The target is an N-acetyltransferase domain-containing protein from Deinococcus, and the sequence here may be just one domain of it. The binding site combines a stretch of β-strand with neighboring loops and helices. The binder is a nanobody of 116 residues, and both chains are numbered sequentially, not by an antibody scheme. None of these binders has been made or tested, so all structures and outcomes are predictions.

Target sequence: MYVGFLASTQGGEVVAGAGLLVLEWGPSRGDPQPYRARVVNIWTHPDWRRQGLAREGVLACLDAARQRGVTRLSLGTTAAAQGLYASLGFRGSATEMTLVL

Starting nanobody: EVQLVESGGGLVQAGGSLRLSCAASGSIFSIARLGWYRQAPGKQRVVVASINSGNIMLYSNSVKGRFTISRDNAKNTVYLQMNSLKPEDTAVYYCWLRPTRDLRYWGQGTQVTVSS

Predicted starting complex, target first:
Amino acid sequence: MYVGFLASTQGGEVVAGAGLLVLEWGPSRGDPQPYRARVVNIWTHPDWRRQGLAREGVLACLDAARQRGVTRLSLGTTAAAQGLYASLGFRGSATEMTLVL
Amino acid sequence: EVQLVESGGGLVQAGGSLRLSCAASGSIFSIARLGWYRQAPGKQRVVVASINSGNIMLYSNSVKGRFTISRDNAKNTVYLQMNSLKPEDTAVYYCWLRPTRDLRYWGQGTQVTVSS
């Protein structure tokens, strides 16, 4: 399930976005609720950066996750965005692995 | 010190419209980021819409196309025009004002009830 947020100018141009992907994960030890979420599609048009749009988009995603009872979230980050996500309470992990097929 | 006073809530039938207002005290309104959260019974507050000092508007998908946020810096007021209201829009609506990244002020909230 996808929950999205879009930021627009008064002229209707979309200049930033944020999304939350809610995944049916199944219950796990210590966490009986079956959902987890991933923050995705965080972007800001280059001409509109440094106005806090990405931060507001991520905060909206966190609120949406809380409303659904989700307690665990993840995201992928660029080096440039790590400070933003750390300020919101995200912590890095050395244990995530990926495979391209 | 900033104080926020919401108004315009009430009872409306599904498909109806309401306009919420939030008047702010103080001189920092024009540079602030403004927004609306809502809280349905038994749930946490969730983002509805926000608007920055450059008039960039962020909407949740659940309200985009139905709700419009706007600001009037001369009146120190932020508005939420709510059209095509649905029973699931029933909530207490809170305005908020962020003059800086680290400060946020909240109003007391106004009840919106949408009957079927």

At the start, binder Met57, Tyr59 and Asn61 form backbone hydrogen bonds with target Ser8, Leu6 and Gly4, pairing up like neighboring strands in a sheet. Binder Arg33 and Val47 rest against target Glu56 and Asp63 on a helix. Each mutant is built on, and compared with, the best design so far, called the template. Mutations are always in the binder.

What happens when CDR2 takes Asn55 to Gly and Tyr59 to Thr?

Result: The mutant is more likely to bind, by the model, and becomes the template. Asn55 lies against target Gln10, which glycine only grazes, while Thr59 keeps the backbone bond to target Leu6. Glycine may ease the turn, and threonine suits strands, but the contacts show no gain and neither mutation can be credited alone.

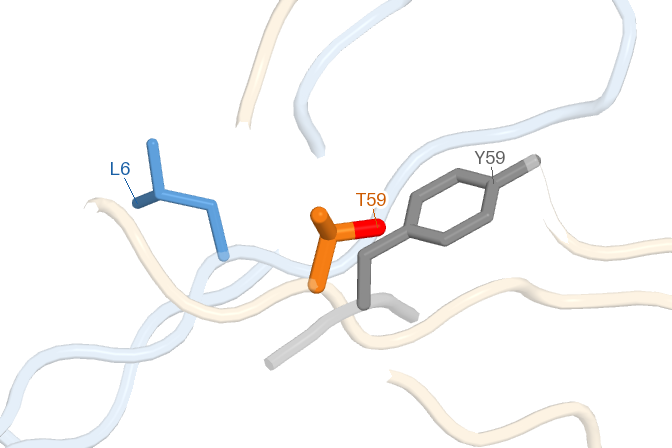
Tyr59 to Thr beside target Leu6, with the old side chain gray, the new one orange and target residues blue. Only one of the repeated predictions is pictured each time, with dashes for its possible hydrogen bonds; the text follows the consensus of the predictions, so the two can differ.

What about Asn52 to Tyr with Thr59 to Trp?

Result: This pair is far inferior by the score. In the template, Asn52 touches target Glu56 and Thr59 bonds to target Leu6, but the mutant cannot be placed reliably. Either large ring might crowd the interface.

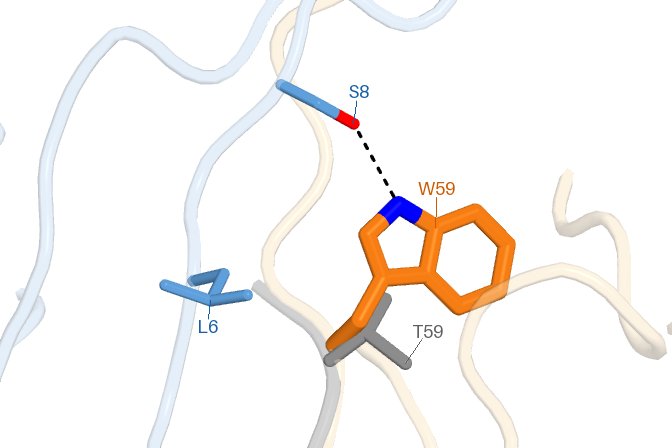
Thr59 to Trp, with target Leu6 and Ser8.

How does Leu58 to Val in CDR2 fare?

Result: It is superior by the score and is carried forward. Leucine contacts target Phe5, Leu6 and Ala7. Valine gives up Leu6 but adds Glu56 and Ala60 on the target helix. Binder Asn52 gains a hydrogen bond to Glu56, and binder Ile56 trades target Thr9 for Gly52 and Glu56, although binder Arg33 loses its packing against Glu56. The shorter side chain probably lets CDR2 settle closer to the helix.

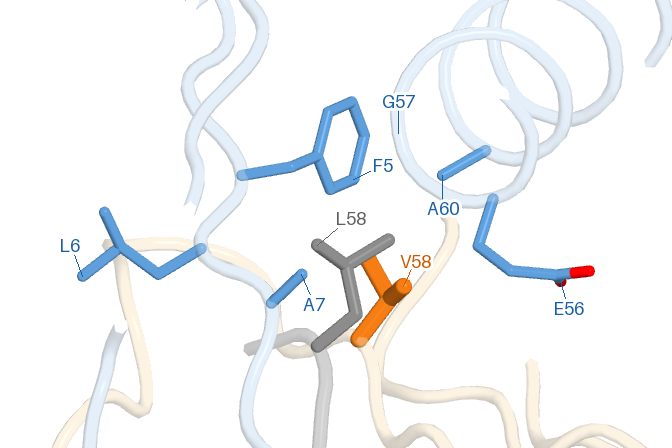
Leu58 to Val among target Phe5, Leu6, Ala7, Glu56, Gly57 and Ala60.

What does Asn52 to Ser do?

Result: The mutant is about as likely to bind, by the model, and the template stays. Serine still touches target Glu56 but lacks asparagine's hydrogen bond, while binder Arg101 gains a backbone hydrogen bond with target Arg66. The Asn52 bond seems dispensable, or else its loss is offset.

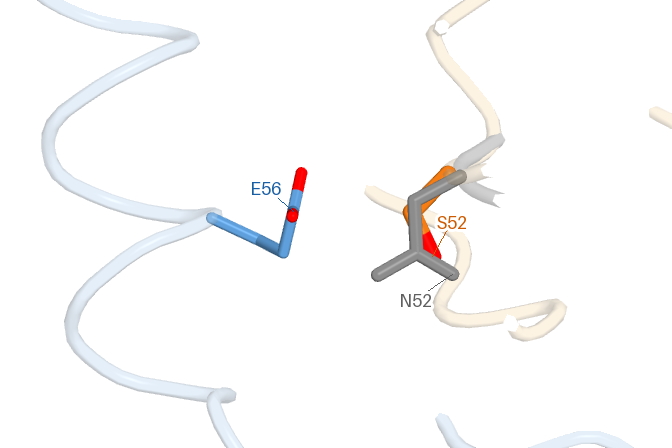
Asn52 to Ser next to target Glu56.

And Arg33 to Lys in CDR1, together with Met57 to Leu in CDR2?

Result: By the model, this mutant is much less likely to bind. The template's Arg33 forms salt bridges with target Glu56 and Asp63 and leans on Leu59. Its Met57 bonds to the backbone of target Ser8 and touches Gln10. Both substitutions look mild, yet no dependable pose emerges, and this pair cannot show which is responsible.

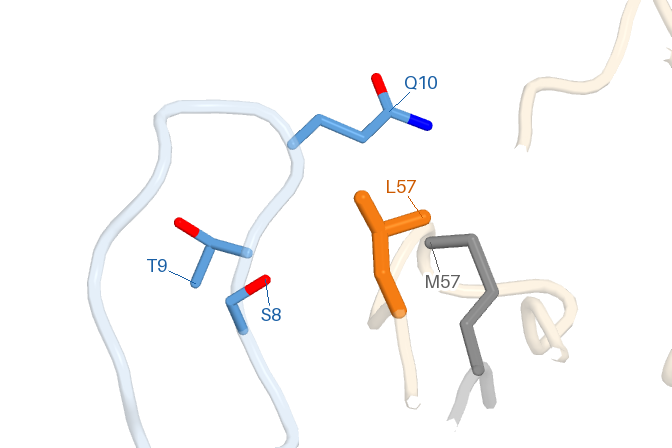
Met57 to Leu, with target Ser8, Thr9 and Gln10.

What comes of Thr100 to Ser in CDR3?

Result: The score is essentially unchanged, so the template is kept. Neither residue makes a lasting contact with the target, which probably explains why losing a methyl group matters so little.

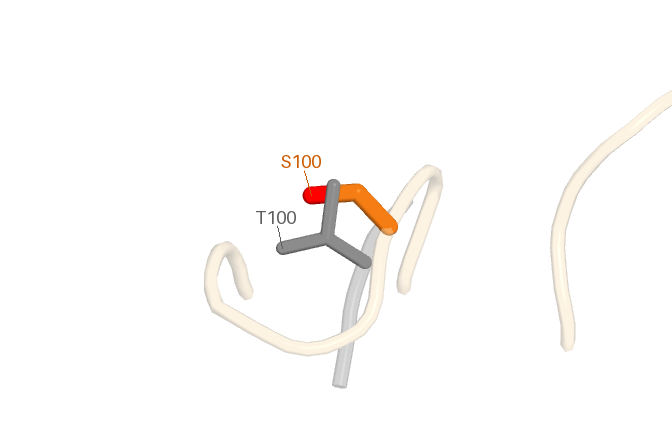
Thr100 to Ser, with no target residue near enough to draw.

How do Ile56 to Lys and Val58 to Ile work together?

Result: The mutant is far inferior by the score. Binder Ile56 normally covers target Gly52, Leu53 and Glu56, and Val58 fits between the target's strand and helix. With both changed, the binding position is uncertain. A charge may be unwelcome against Leu53, and isoleucine may be too bulky at 58.

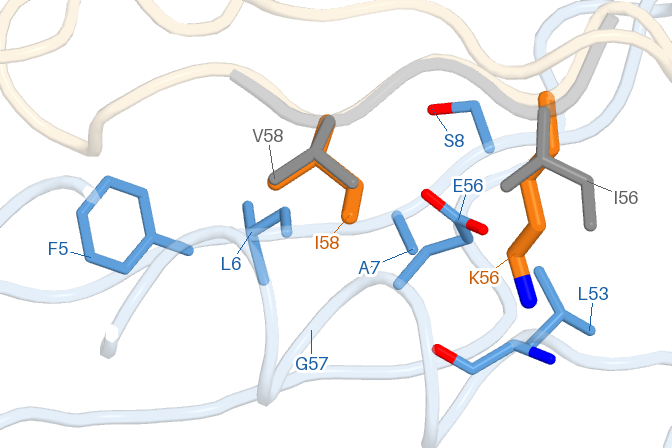
Ile56 to Lys and Val58 to Ile laid onto the template's pose, with target Phe5 to Ser8, Leu53, Glu56 and Gly57.

What follows from Arg33 to Gly with Val58 to Leu?

Result: This mutant is less likely to bind, by the model. Glycine keeps none of arginine's contacts, and Leu58 lies along target Phe5, Leu6 and Ala7 without reaching the helix. Binder Asn52 loses target Glu56, and Val47 loses target Asp63. Binder Arg98 forms a new salt bridge with Glu56, which may partly stand in for Arg33.

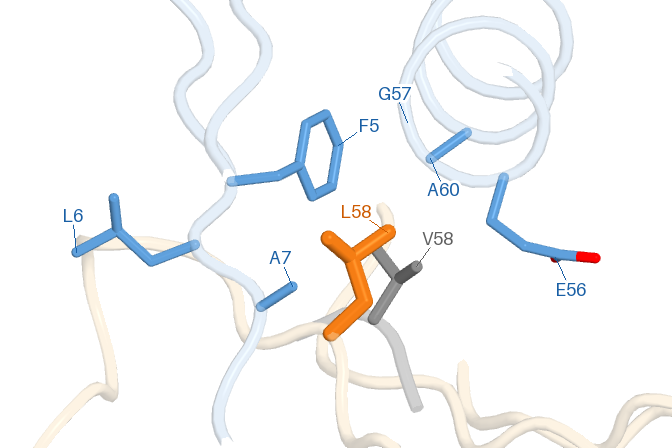
Val58 to Leu, with target Phe5, Leu6, Ala7, Glu56, Gly57 and Ala60.

What does Arg33 to Lys do alone?

Result: By the score, it is far inferior. Lysine keeps the positive charge, but the model finds no convincing pose, so this mutation suffices for a drop like the one seen with Met57 to Leu. Arginine's longer reach and broad guanidinium group may be what lets it span target Glu56 and Asp63.

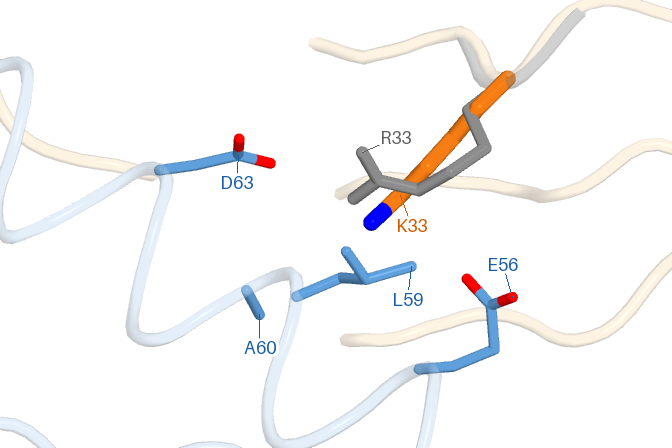
Arg33 to Lys laid onto the template's pose, with target Glu56, Leu59, Ala60 and Asp63.

And Arg33 to Pro?

Result: Proline makes the nanobody much less likely to bind, by the model. It cannot form the salt bridges to target Glu56 and Asp63, and its ring may strain the binder's backbone. No trustworthy pose is found.

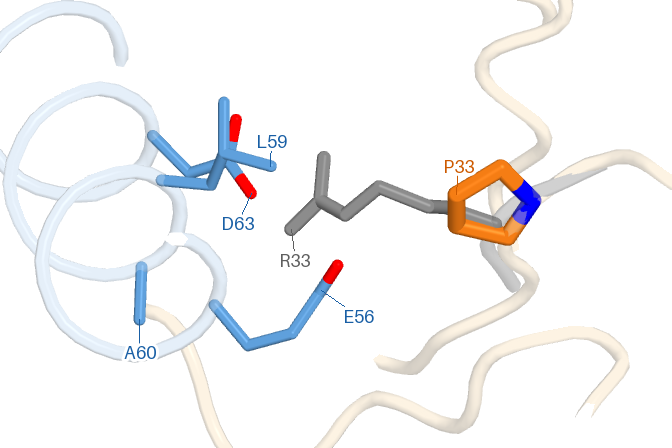
Arg33 to Pro on the template's pose, near target Glu56, Leu59, Ala60 and Asp63.

What if Val58 to Leu is paired with Arg98 to Lys in CDR3?

Result: The combination is inferior by the score. Leu58 again misses the target helix, and binder Asn52 again loses target Glu56. Arg98 has a salt bridge with target Asp63 but also sits near the like-charged Arg66, whereas Lys98 makes no stable contact. The recurring pattern points toward leucine, though lysine may contribute.

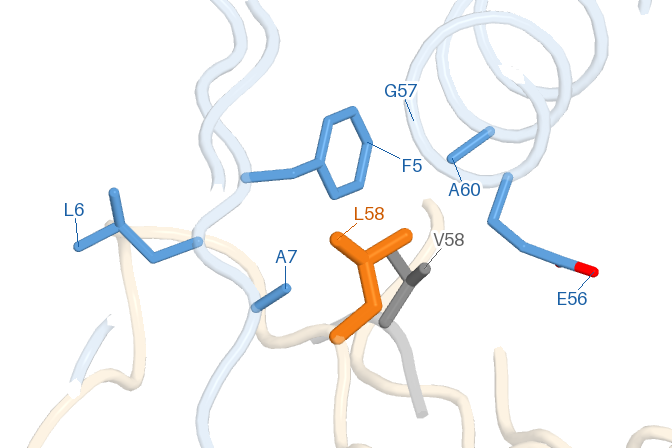
Val58 to Leu beside target Phe5, Leu6, Ala7, Glu56, Gly57 and Ala60.

How does Arg33 to Ile fare with Arg104 to Gln in CDR3?

Result: The mutant is much less likely to bind, by the model, and has no reliable pose. Arg104 only brushes target Gln67, while Arg33 holds two salt bridges that isoleucine cannot make. Position 33 is the likelier cause, although the two are not separated.

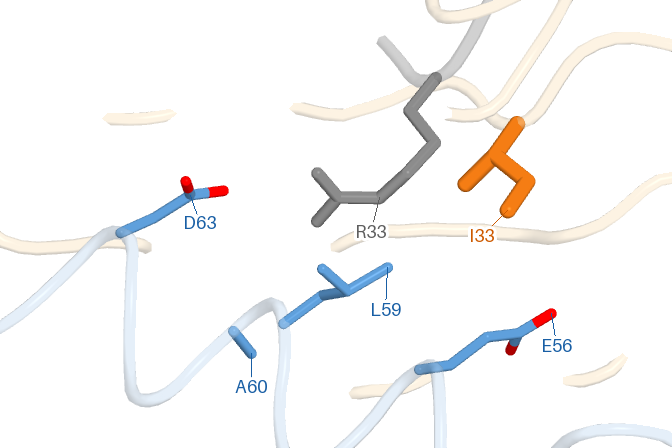
Arg33 to Ile, with target Glu56, Leu59, Ala60 and Asp63.

What about Met57 to Ser and Val58 to Phe?

Result: Together they are far inferior by the score. Ser57 keeps the backbone bond to target Ser8 and adds another hydrogen bond there, but loses Gln10. Phe58 touches target Ala7, Glu56 and Gly57, giving up Phe5 and Ala60. Binder Asn52 also loses Glu56, suggesting that the ring displaces CDR2, though serine may share the blame.

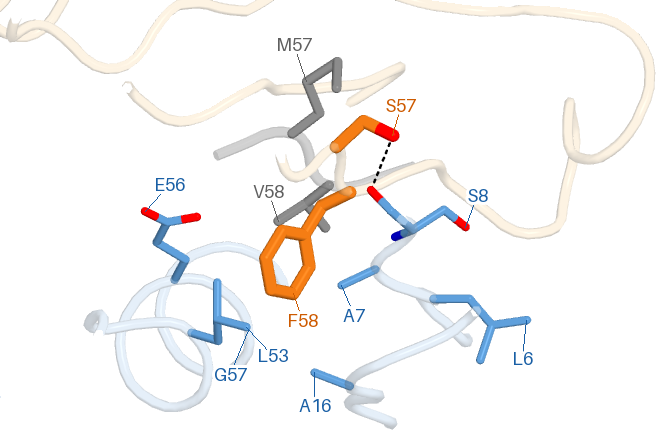
Met57 to Ser and Val58 to Phe, with target Leu6, Ala7, Ser8, Ala16, Leu53, Glu56 and Gly57.

What happens with Ile56 to Val plus Val58 to Ile?

Result: By the model, the mutant is far less likely to bind. Val56 retains only target Leu53, losing Gly52 and Glu56. Ile58 loses target Ala60, and binder Ser60 comes away from target Phe5. Moving one methyl group's worth of bulk between these positions appears to spoil a close fit.

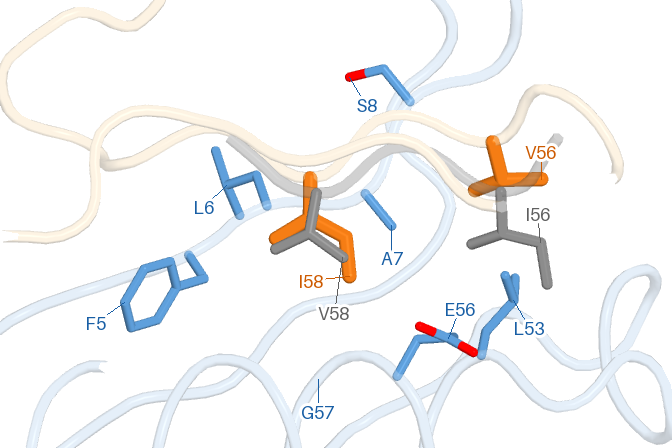
Ile56 to Val and Val58 to Ile, with target Phe5 to Ser8, Leu53, Glu56 and Gly57.

What does Arg33 to His do?

Result: Histidine is far inferior by the score, with no settled pose. Shorter and mostly neutral, it is unlikely to bridge target Glu56 and Asp63. The contacts do not fully explain why the Gly33 mutant keeps a pose when the other replacements do not.

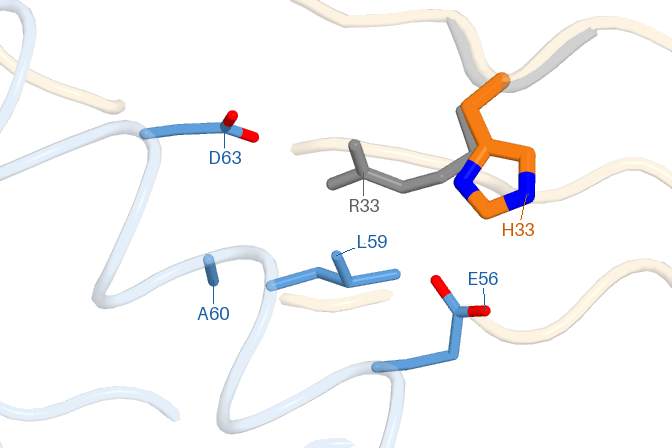
Arg33 to His laid onto the template's pose, beside target Glu56, Leu59, Ala60 and Asp63.

How about Ala32 to Ser in CDR1 with Arg98 to Glu in CDR3?

Result: This mutant is much more likely to bind, by the model, and becomes the template. Position 32 has no persistent target contact before or after. Glu98 has none either, so both the salt bridge to target Asp63 and the closeness to target Arg66 disappear. In the framework, binder Gln44 now rests on target Arg68, and Arg45 hydrogen bonds to target Gln67. Relieving repulsion may help the framework settle, but Lys98 also left Arg66 without a gain in its mutant, and Ser32 could contribute.

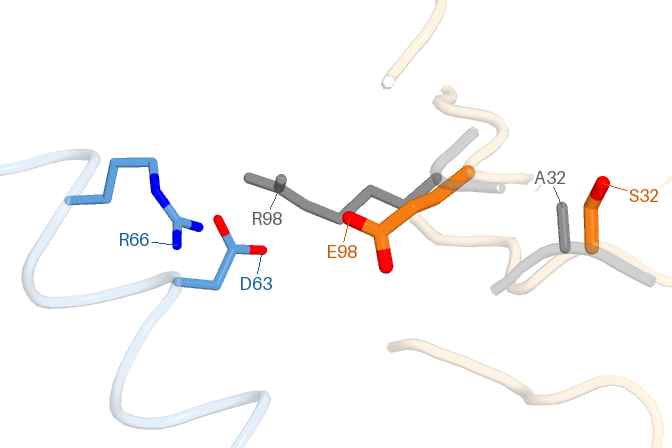
Ala32 to Ser and Arg98 to Glu, with target Asp63 and Arg66.

What comes of Ile56 to Val with Thr59 to Tyr?

Result: The pair is inferior by the score. Val56 keeps target Leu53 and Glu56 but loses Gly52, and Tyr59 preserves the backbone bond to target Leu6. Binder Gln44 loses a hydrogen bond to target Arg68. Thinner packing at 56 is a plausible cause, but tyrosine's share is unknown.

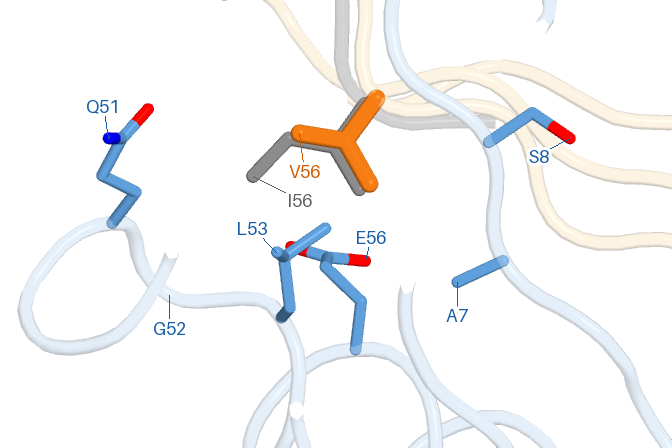
Ile56 to Val, with target Ala7, Ser8, Gln51, Gly52, Leu53 and Glu56.

And Ile56 to Gln with Thr59 to Val?

Result: The model rates this mutant much less likely to bind. Gln56 hydrogen bonds to the backbone of target Gln51 and still touches Leu53, but loses Gly52 and Glu56. Val59 keeps the backbone bond to target Leu6. One polar bond may be a poor trade for isoleucine's packing, though the effect of Val59 is not isolated.

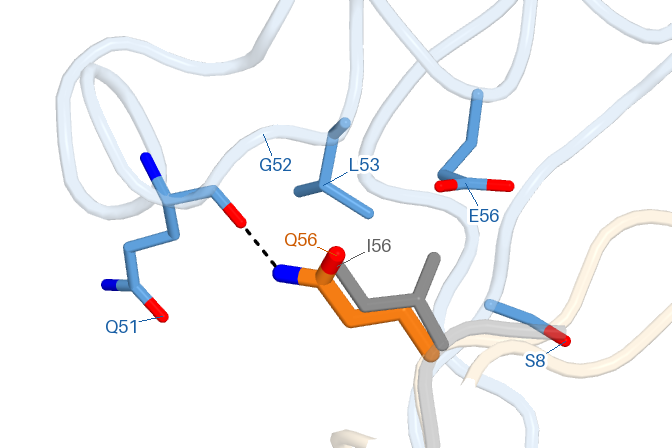
Ile56 to Gln, with target Ser8, Gln51, Gly52, Leu53 and Glu56.

The best design overall carries Ala32 to Ser, Asn55 to Gly, Leu58 to Val, Tyr59 to Thr and Arg98 to Glu. It is far superior to the start by the score, and its interface is predicted with confidence.

Final nanobody: EVQLVESGGGLVQAGGSLRLSCAASGSIFSISRLGWYRQAPGKQRVVVASINSGGIMVTSNSVKGRFTISRDNAKNTVYLQMNSLKPEDTAVYYCWLEPTRDLRYWGQGTQVTVSS

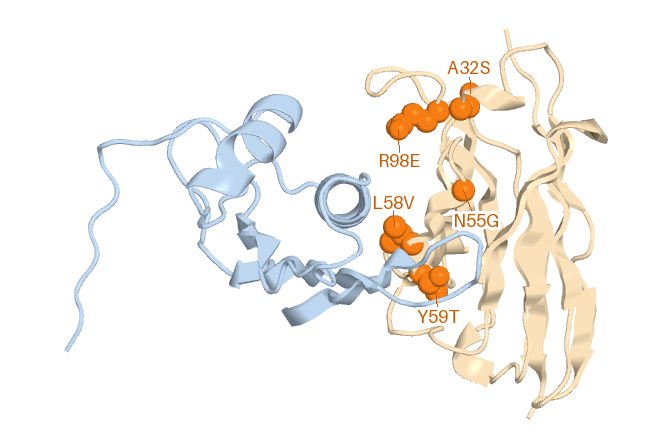
The final complex, with the target pale blue, the binder pale orange and side chains that differ from the start as orange spheres.

So what does this target want from a binder?

The predictions favor a strand that pairs through binder positions 57, 59 and 61 with the backbone of target Ser8, Leu6 and Gly4. Beside it, they favor closely sized hydrophobic side chains: valine at 58 between the target's strand and helix, and isoleucine at 56 over target Gly52, Leu53 and Glu56. Arginine is preferred at 33, facing the acidic part of the helix, where it keeps a salt bridge with Glu56 in the final design.

Farther along, binder Tyr37, Gln44 and Arg45 supply hydrogen bonds to target Asp63, Gln67 and Arg68, while Val47 provides nonpolar packing and Arg104 pairs with Asp63. Gly55 with Thr59, and Ser32 with Glu98, are favored as pairs, and serine is tolerated at 52 and 100. The predictions argue against replacing Arg33, even with lysine, and against anything larger than valine at 58. Smaller or polar residues at 56 also look unfavorable, although those were only tried alongside other mutations.